The binder, a nanobody, covered a mostly helical surface of the phage gp6-like head-tail connector protein, where charged side chains lie alongside aromatic ones. All structures and binding outcomes described here were predicted by computation, and none was measured.

Target sequence: MLINIELIKQHCRIDHDSEDELLKQYESAAKKYIERQLDRNLYSDNVPEDDSKGLIAEPDIKQAMLMTIAHWYEHRESVVVGSITSTEIEEGVWRLIQPYRIMGV

Starting nanobody, numbered sequentially along its chain: DVQLVESGGGLVQPGGSLRLSCAASGFTFGDYFMGWFRQAPGKEREFIGAIDYDGSLTFYAISEKGRFTISRDNSKNTLYLQMNSLRPEDTAVYYCAKLPGLGFFFAEYYDYWGQGTLVTVSS

Backbone model:
Amino acid sequence: MLINIELIKQHCRIDHDSEDELLKQYESAAKKYIERQLDRNLYSDNVPEDDSKGLIAEPDIKQAMLMTIAHWYEHRESVVVGSITSTEIEEGVWRLIQPYRIMGV
Amino acid sequence: DVQLVESGGGLVQPGGSLRLSCAASGFTFGDYFMGWFRQAPGKEREFIGAIDYDGSLTFYAISEKGRFTISRDNSKNTLYLQMNSLRPEDTAVYYCAKLPGLGFFFAEYYDYWGQGTLVTVSS
């Protein structure tokens, strides 16, 4: 995991352990989403020598993951009226992660 | 030219099982989350669940926990829904859909839909 489960629970205002497996799944999915946007694998501590495009997940990448996880958590049971749209989350995530993209030609 | 075609619907008795398939074409199937929804007569489309790019992560509506299983076979461009312990309340048209972004709980964020396959659960 790139993000400590306790930080995820703090961000989502969760005070119990009964959804820990769901939150781990959300963390994994958020990581995969950002990895696809950047075409880079994310690591917590060390980039393997054979992954030339690997990236240490800096605080702004972790914040983008938290925004995504919180959005999914808020809506896990039903539509929440008046909440931030998925498009707004996608735009906010992109603003945080785009500096880390590998620019092509 | 994106197409999604559901199949496998039909009449089943309460307690029975069905496996639905969704054949995808016209896009790179493994690049997208996919979702299953259903719509009972007179109701809004209801989220059933979603599956990530390679099928390693699945997400389900809390109301359907334990009875339904989503899977995908990217080599066959096919999405599946296994439904067990079916009840009369599961009677609906079932749809698969393609998600381009993050909002897998909401029908409005899915850009392409299949035609639907009817599941009828009655004795």

At the start, CDR1 and CDR2 met the target helix carrying Q25, A29, K32 and R36, while CDR3 reached target W72, H75, R76, S86 and E90. Each trial was made on the best design so far, called the template, and compared with it.

## Trial 1: F105Y

F105Y outperformed the starting design in silico. This CDR3 ring still lay against target W72, H75 and R76, and its new hydroxyl formed a hydrogen bond to target Y26. Adding a polar contact without sacrificing aromatic packing probably explained the gain. The substitution entered the template.

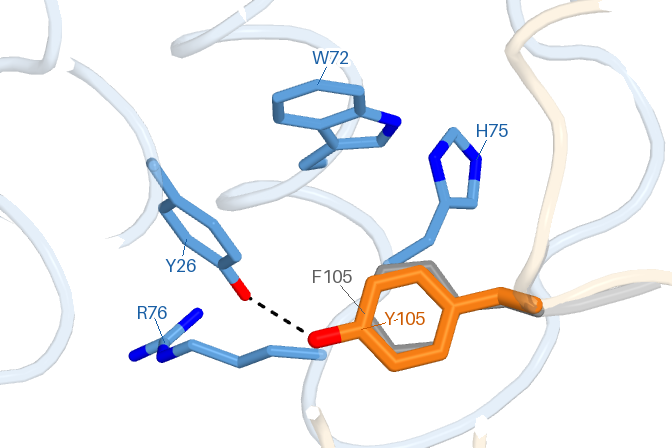
F105Y is shown with the old side chain in gray, the new one in orange, and target Y26, W72, H75 and R76 in blue. These views use one predicted model apiece and draw its polar contacts as dashes; the discussion ignores those that don't recur across predictions.

## Trial 2: Y53W

The predicted effect of Y53W was strongly negative. In CDR2, Y53 had rested against target K32 and R36, whose long side chains can lie along an aromatic face. The variant could not be placed reliably on the target, possibly because the larger indole did not fit there.

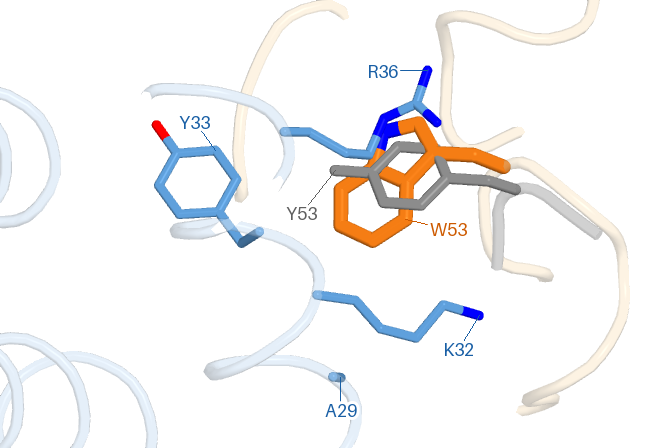
Y53W is shown with target A29, K32, Y33 and R36.

## Trial 3: Y53V

Y53V underperformed the template by a wide margin in silico. No dependable binding arrangement emerged. A short, branched valine probably could not reach across target K32 and R36 as the tyrosine ring had.

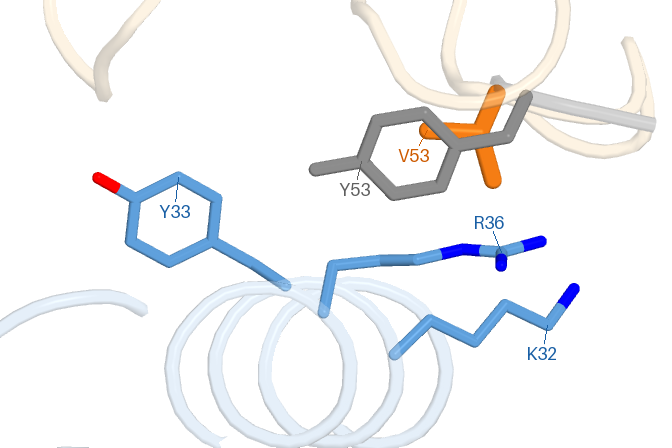
Y53V appears beside target K32, Y33 and R36.

## Trial 4: Y53F+L102F+Y105M

Y53F+L102F+Y105M was expected to hurt binding severely. Besides altering Y53, it replaced two CDR3 residues: L102, which had touched target Y33, I89 and E90, and Y105, which had hydrogen-bonded to target Y26. The modelled complex was uncertain, and this trial alone could not apportion the loss.

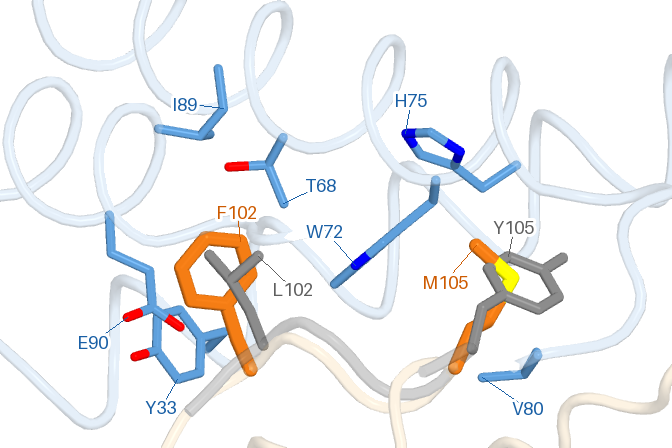
L102F+Y105M is shown among target residues including Y33, W72, H75 and E90.

## Trial 5: F104V

F104V had a negative predicted effect. The CDR3 phenylalanine had leaned on target W72, which valine only grazed. Binder F33 and F59 gained contact with W72, and CDR2 contacts shifted along the helix carrying target Q25, but these adjustments apparently did not make up for the lost ring.

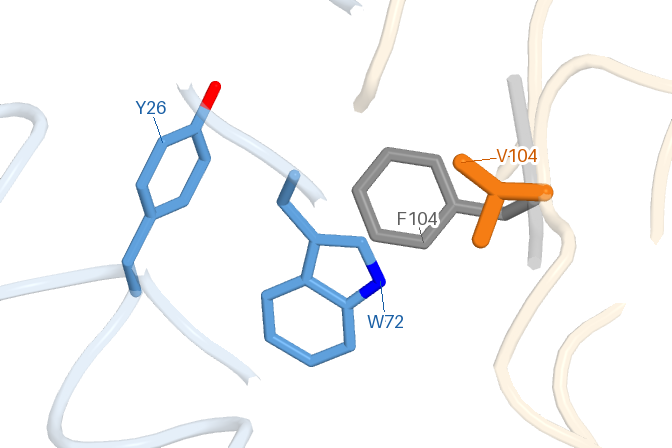
F104V is shown with target Y26 and W72.

## Trial 6: L57R

In silico, L57R greatly underperformed the template. The CDR2 leucine had lain along target Q25, S28, A29 and K32, whereas the arginine variant had no trustworthy placement. A long, positively charged side chain may have been crowded against this helix or repelled by K32.

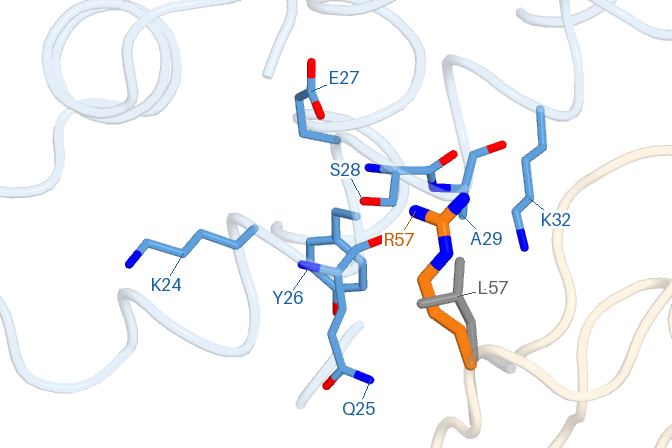
L57R is laid onto the earlier design's pose, near target Q25, S28, A29 and K32.

## Trial 7: L57H

The predicted effect of L57H was roughly neutral. Histidine kept the contacts with target Q25, S28 and A29, lost that with K32, and hydrogen-bonded to S28. The site thus seemed to accept a compact, largely uncharged polar ring. The template retained leucine.

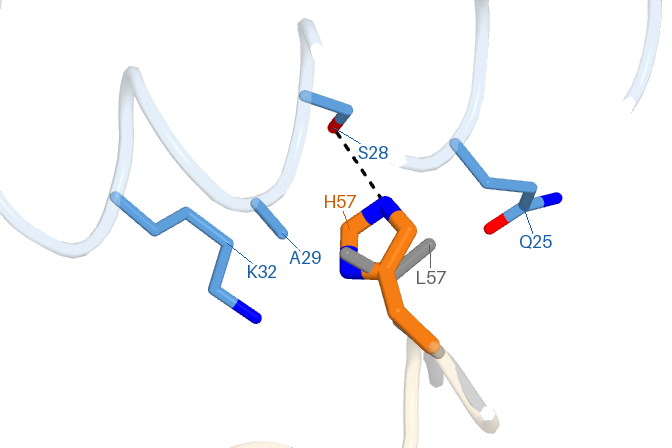
L57H appears with target Q25, S28, A29 and K32.

## Trial 8: Y53F

On its own, Y53F was expected to hurt binding greatly. Phenylalanine preserved the ring that had met target K32 and R36, yet the complex could no longer be modelled with confidence. This pointed to a role for the hydroxyl, although the contacts showed no hydrogen bond to explain it.

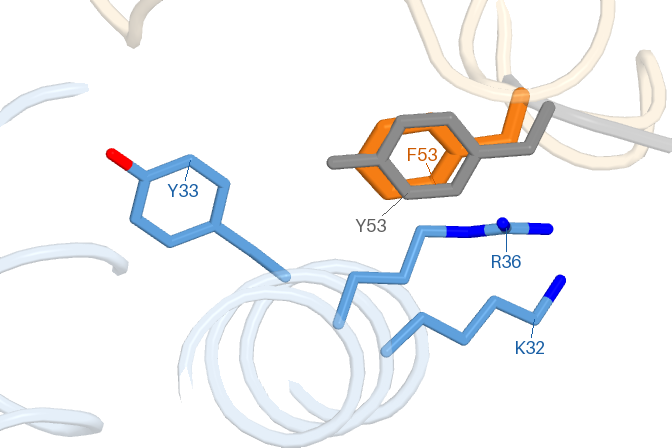
Y53F is shown beside target K32, Y33 and R36.

## Trial 9: Y105L

Y105L underperformed heavily in silico. Leucine has neither the hydroxyl that had bonded to target Y26 nor the flat ring that had met W72, H75 and R76, and the binder's position became uncertain. Since phenylalanine had supported an interface here, the ring was probably the larger loss.

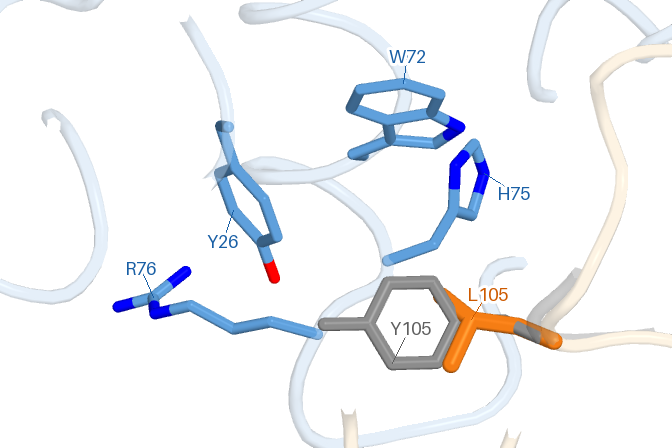
Y105L is shown with target Y26, W72, H75 and R76.

## Trial 10: F106M

For F106M, the predicted effect was sharply negative. In the template, this CDR3 residue had touched target H75 and V79. Flexible methionine may have supported the loop poorly in this setting, but without a reliable structure of the variant the cause remained open.

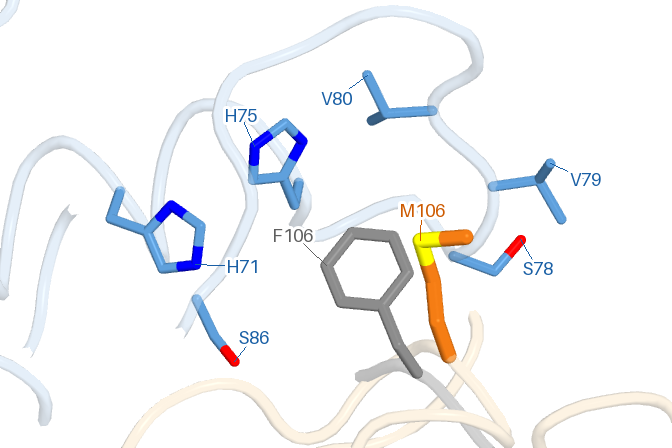
F106M appears among target residues including H71, H75 and V79.

## Trial 11: F59S

F59S was expected to help binding. The CDR2 ring had covered target Q25, Y26 and A29, whereas serine made no lasting contact. Binder F33 and L102 gained packing against target W72, and binder L57 exchanged target S28 and K32 for Y26. Removing bulk may have let the neighboring residues settle more favorably. The template now carried F59S+F105Y.

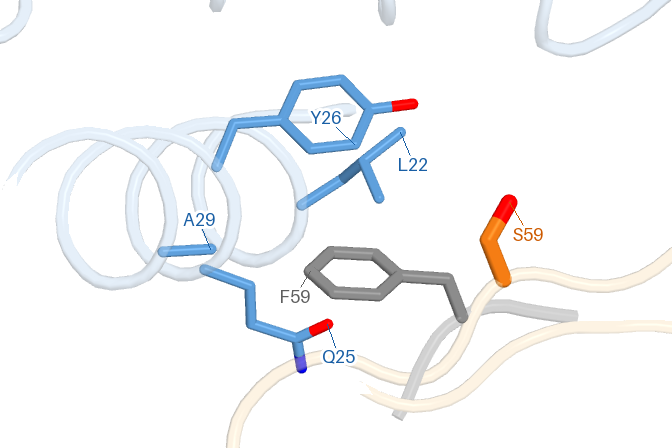
F59S is shown with target L22, Q25, Y26 and A29.

## Trial 12: Y109F

Y109F underperformed the new template in silico. The CDR3 ring stayed against target S86 but, lacking a hydroxyl, no longer hydrogen-bonded to that residue's backbone. The bond therefore appeared useful, at least in this template.

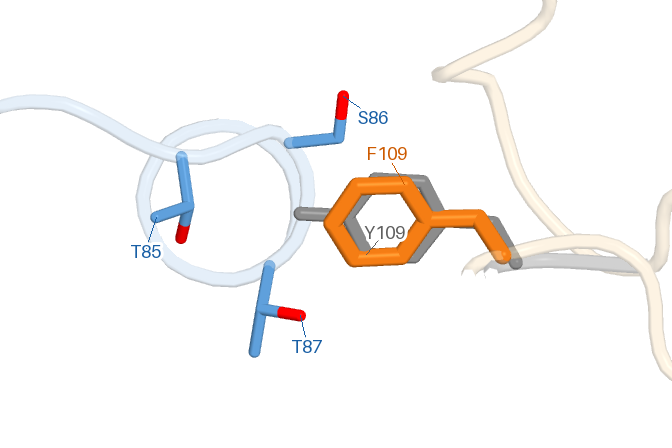
Y109F appears beside target T85, S86 and T87.

## Trial 13: F104R

F104R had a large negative predicted effect. It put a flexible, charged side chain where a ring had met target W72, and no convincing complex resulted. Together with the valine result, this suggested a preference for a large hydrophobic face at this position.

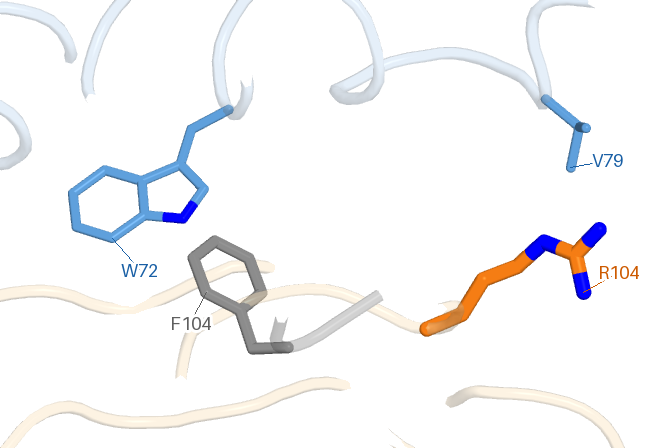
F104R is laid onto the earlier design's pose, with target W72 and V79.

## Trial 14: G30Q+D31W+F104L

G30Q+D31W+F104L was expected to hurt binding badly. In CDR1, the G30 backbone had hydrogen-bonded to target R36, and D31 had formed a salt bridge with it. The variant's placement was unresolved. Losing that negative charge or the F104 ring on target W72 could have been responsible, but the substitutions were not separated.

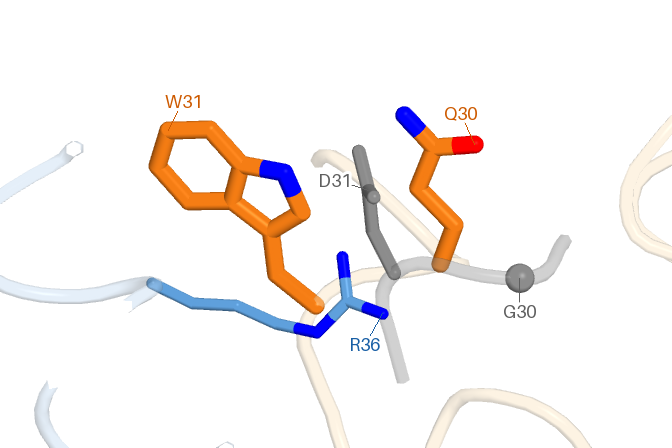
G30Q+D31W is shown with target R36.

## Trial 15: P100D+L102V+F106E

P100D+L102V+F106E, all in CDR3, outperformed the template in silico. P100 had made no persistent contact, and aspartate only brushed target E90. V102 kept the packing against target Y33, W72 and E90 and the backbone hydrogen bonds to W72 and E90, while trading I89 for T68. E106 lay against target V79, whereas phenylalanine had met H75.

Elsewhere, binder D54 gained packing against target K32, while binder Y105 and Y109 lost hydrogen bonds to the backbones of target R76 and S86, respectively. The loop may have fitted better as a whole, but no single substitution could be credited. All three were carried forward.

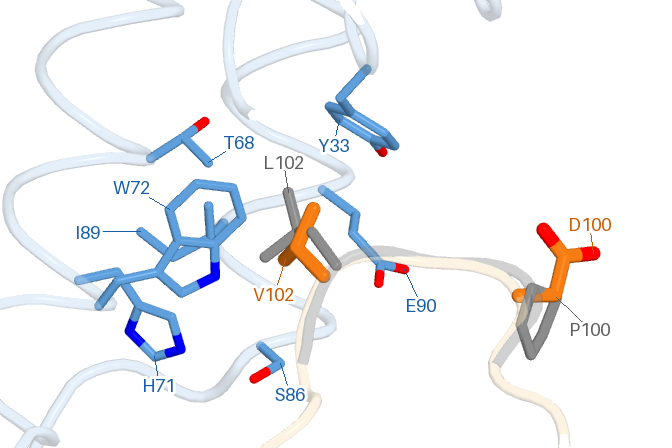
P100D+L102V is shown among target residues including Y33, T68, W72, I89 and E90.

## Trial 16: G30T

G30T performed about as well as the template in silico. The backbone hydrogen bond from this CDR1 position to target R36 persisted, as suits a contact that needs no side chain. Binder D31 lost its salt bridge to R36 at no evident net cost. The template kept glycine.

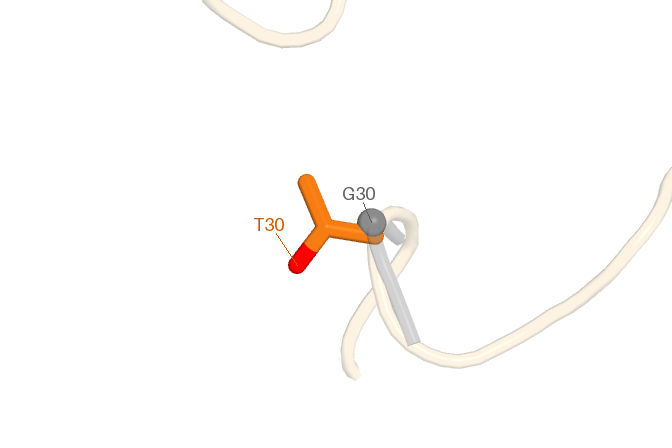
G30T is shown with no target residue close enough to be drawn.

## Trial 17: G30N

G30N was expected neither to help nor to hurt appreciably. Asparagine also preserved the backbone bond to target R36 and added no contact, suggesting that the side chain here mattered little. The template was unchanged.

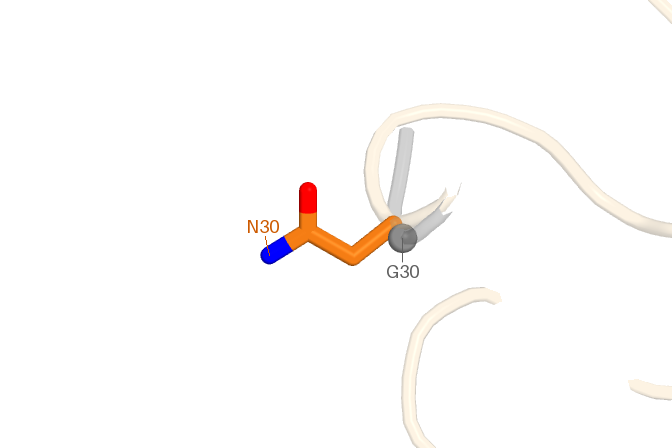
G30N appears without any target residue near enough to draw.

## The best design and the target's preferences

The best design carried F59S+P100D+L102V+F105Y+F106E and far outperformed the start in silico, with a confidently predicted interface.

Final sequence: DVQLVESGGGLVQPGGSLRLSCAASGFTFGDYFMGWFRQAPGKEREFIGAIDYDGSLTSYAISEKGRFTISRDNSKNTLYLQMNSLRPEDTAVYYCAKLDGVGFYEAEYYDYWGQGTLVTVSS

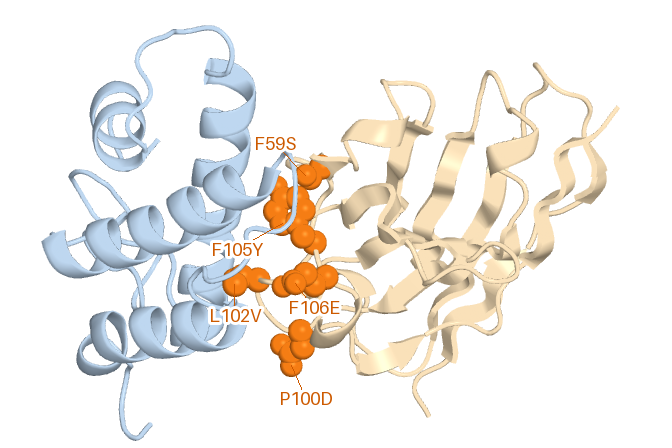
The final complex is shown with the target in pale blue, the binder in pale orange, and side chains that differ from the start as orange spheres.

Around target K32 and R36, the predictions favored acidic and polar binder residues flanking a tyrosine. Binder D52, D54 and S56 engaged K32, while D31 and the backbone at position 30 engaged R36. Y53 spanned both, and tryptophan, valine and even phenylalanine were strongly disfavored in its place. Nearby, binder position 57 suited leucine or histidine but not arginine, and position 59 did better with a small serine than with phenylalanine. Position 30 accepted glycine, threonine or asparagine.

Around target W72, the predictions favored aromatic binder residues: phenylalanine at 104 and tyrosine at 105, whose hydroxyl reached target Y26. Binder position 102 contributed an aliphatic side chain and backbone hydrogen bonds, and tyrosine was preferred to phenylalanine at 109. D100, V102 and E106 were supported only as a set. In this loop, the predictions argued against valine or arginine at 104, leucine at 105 and methionine at 106.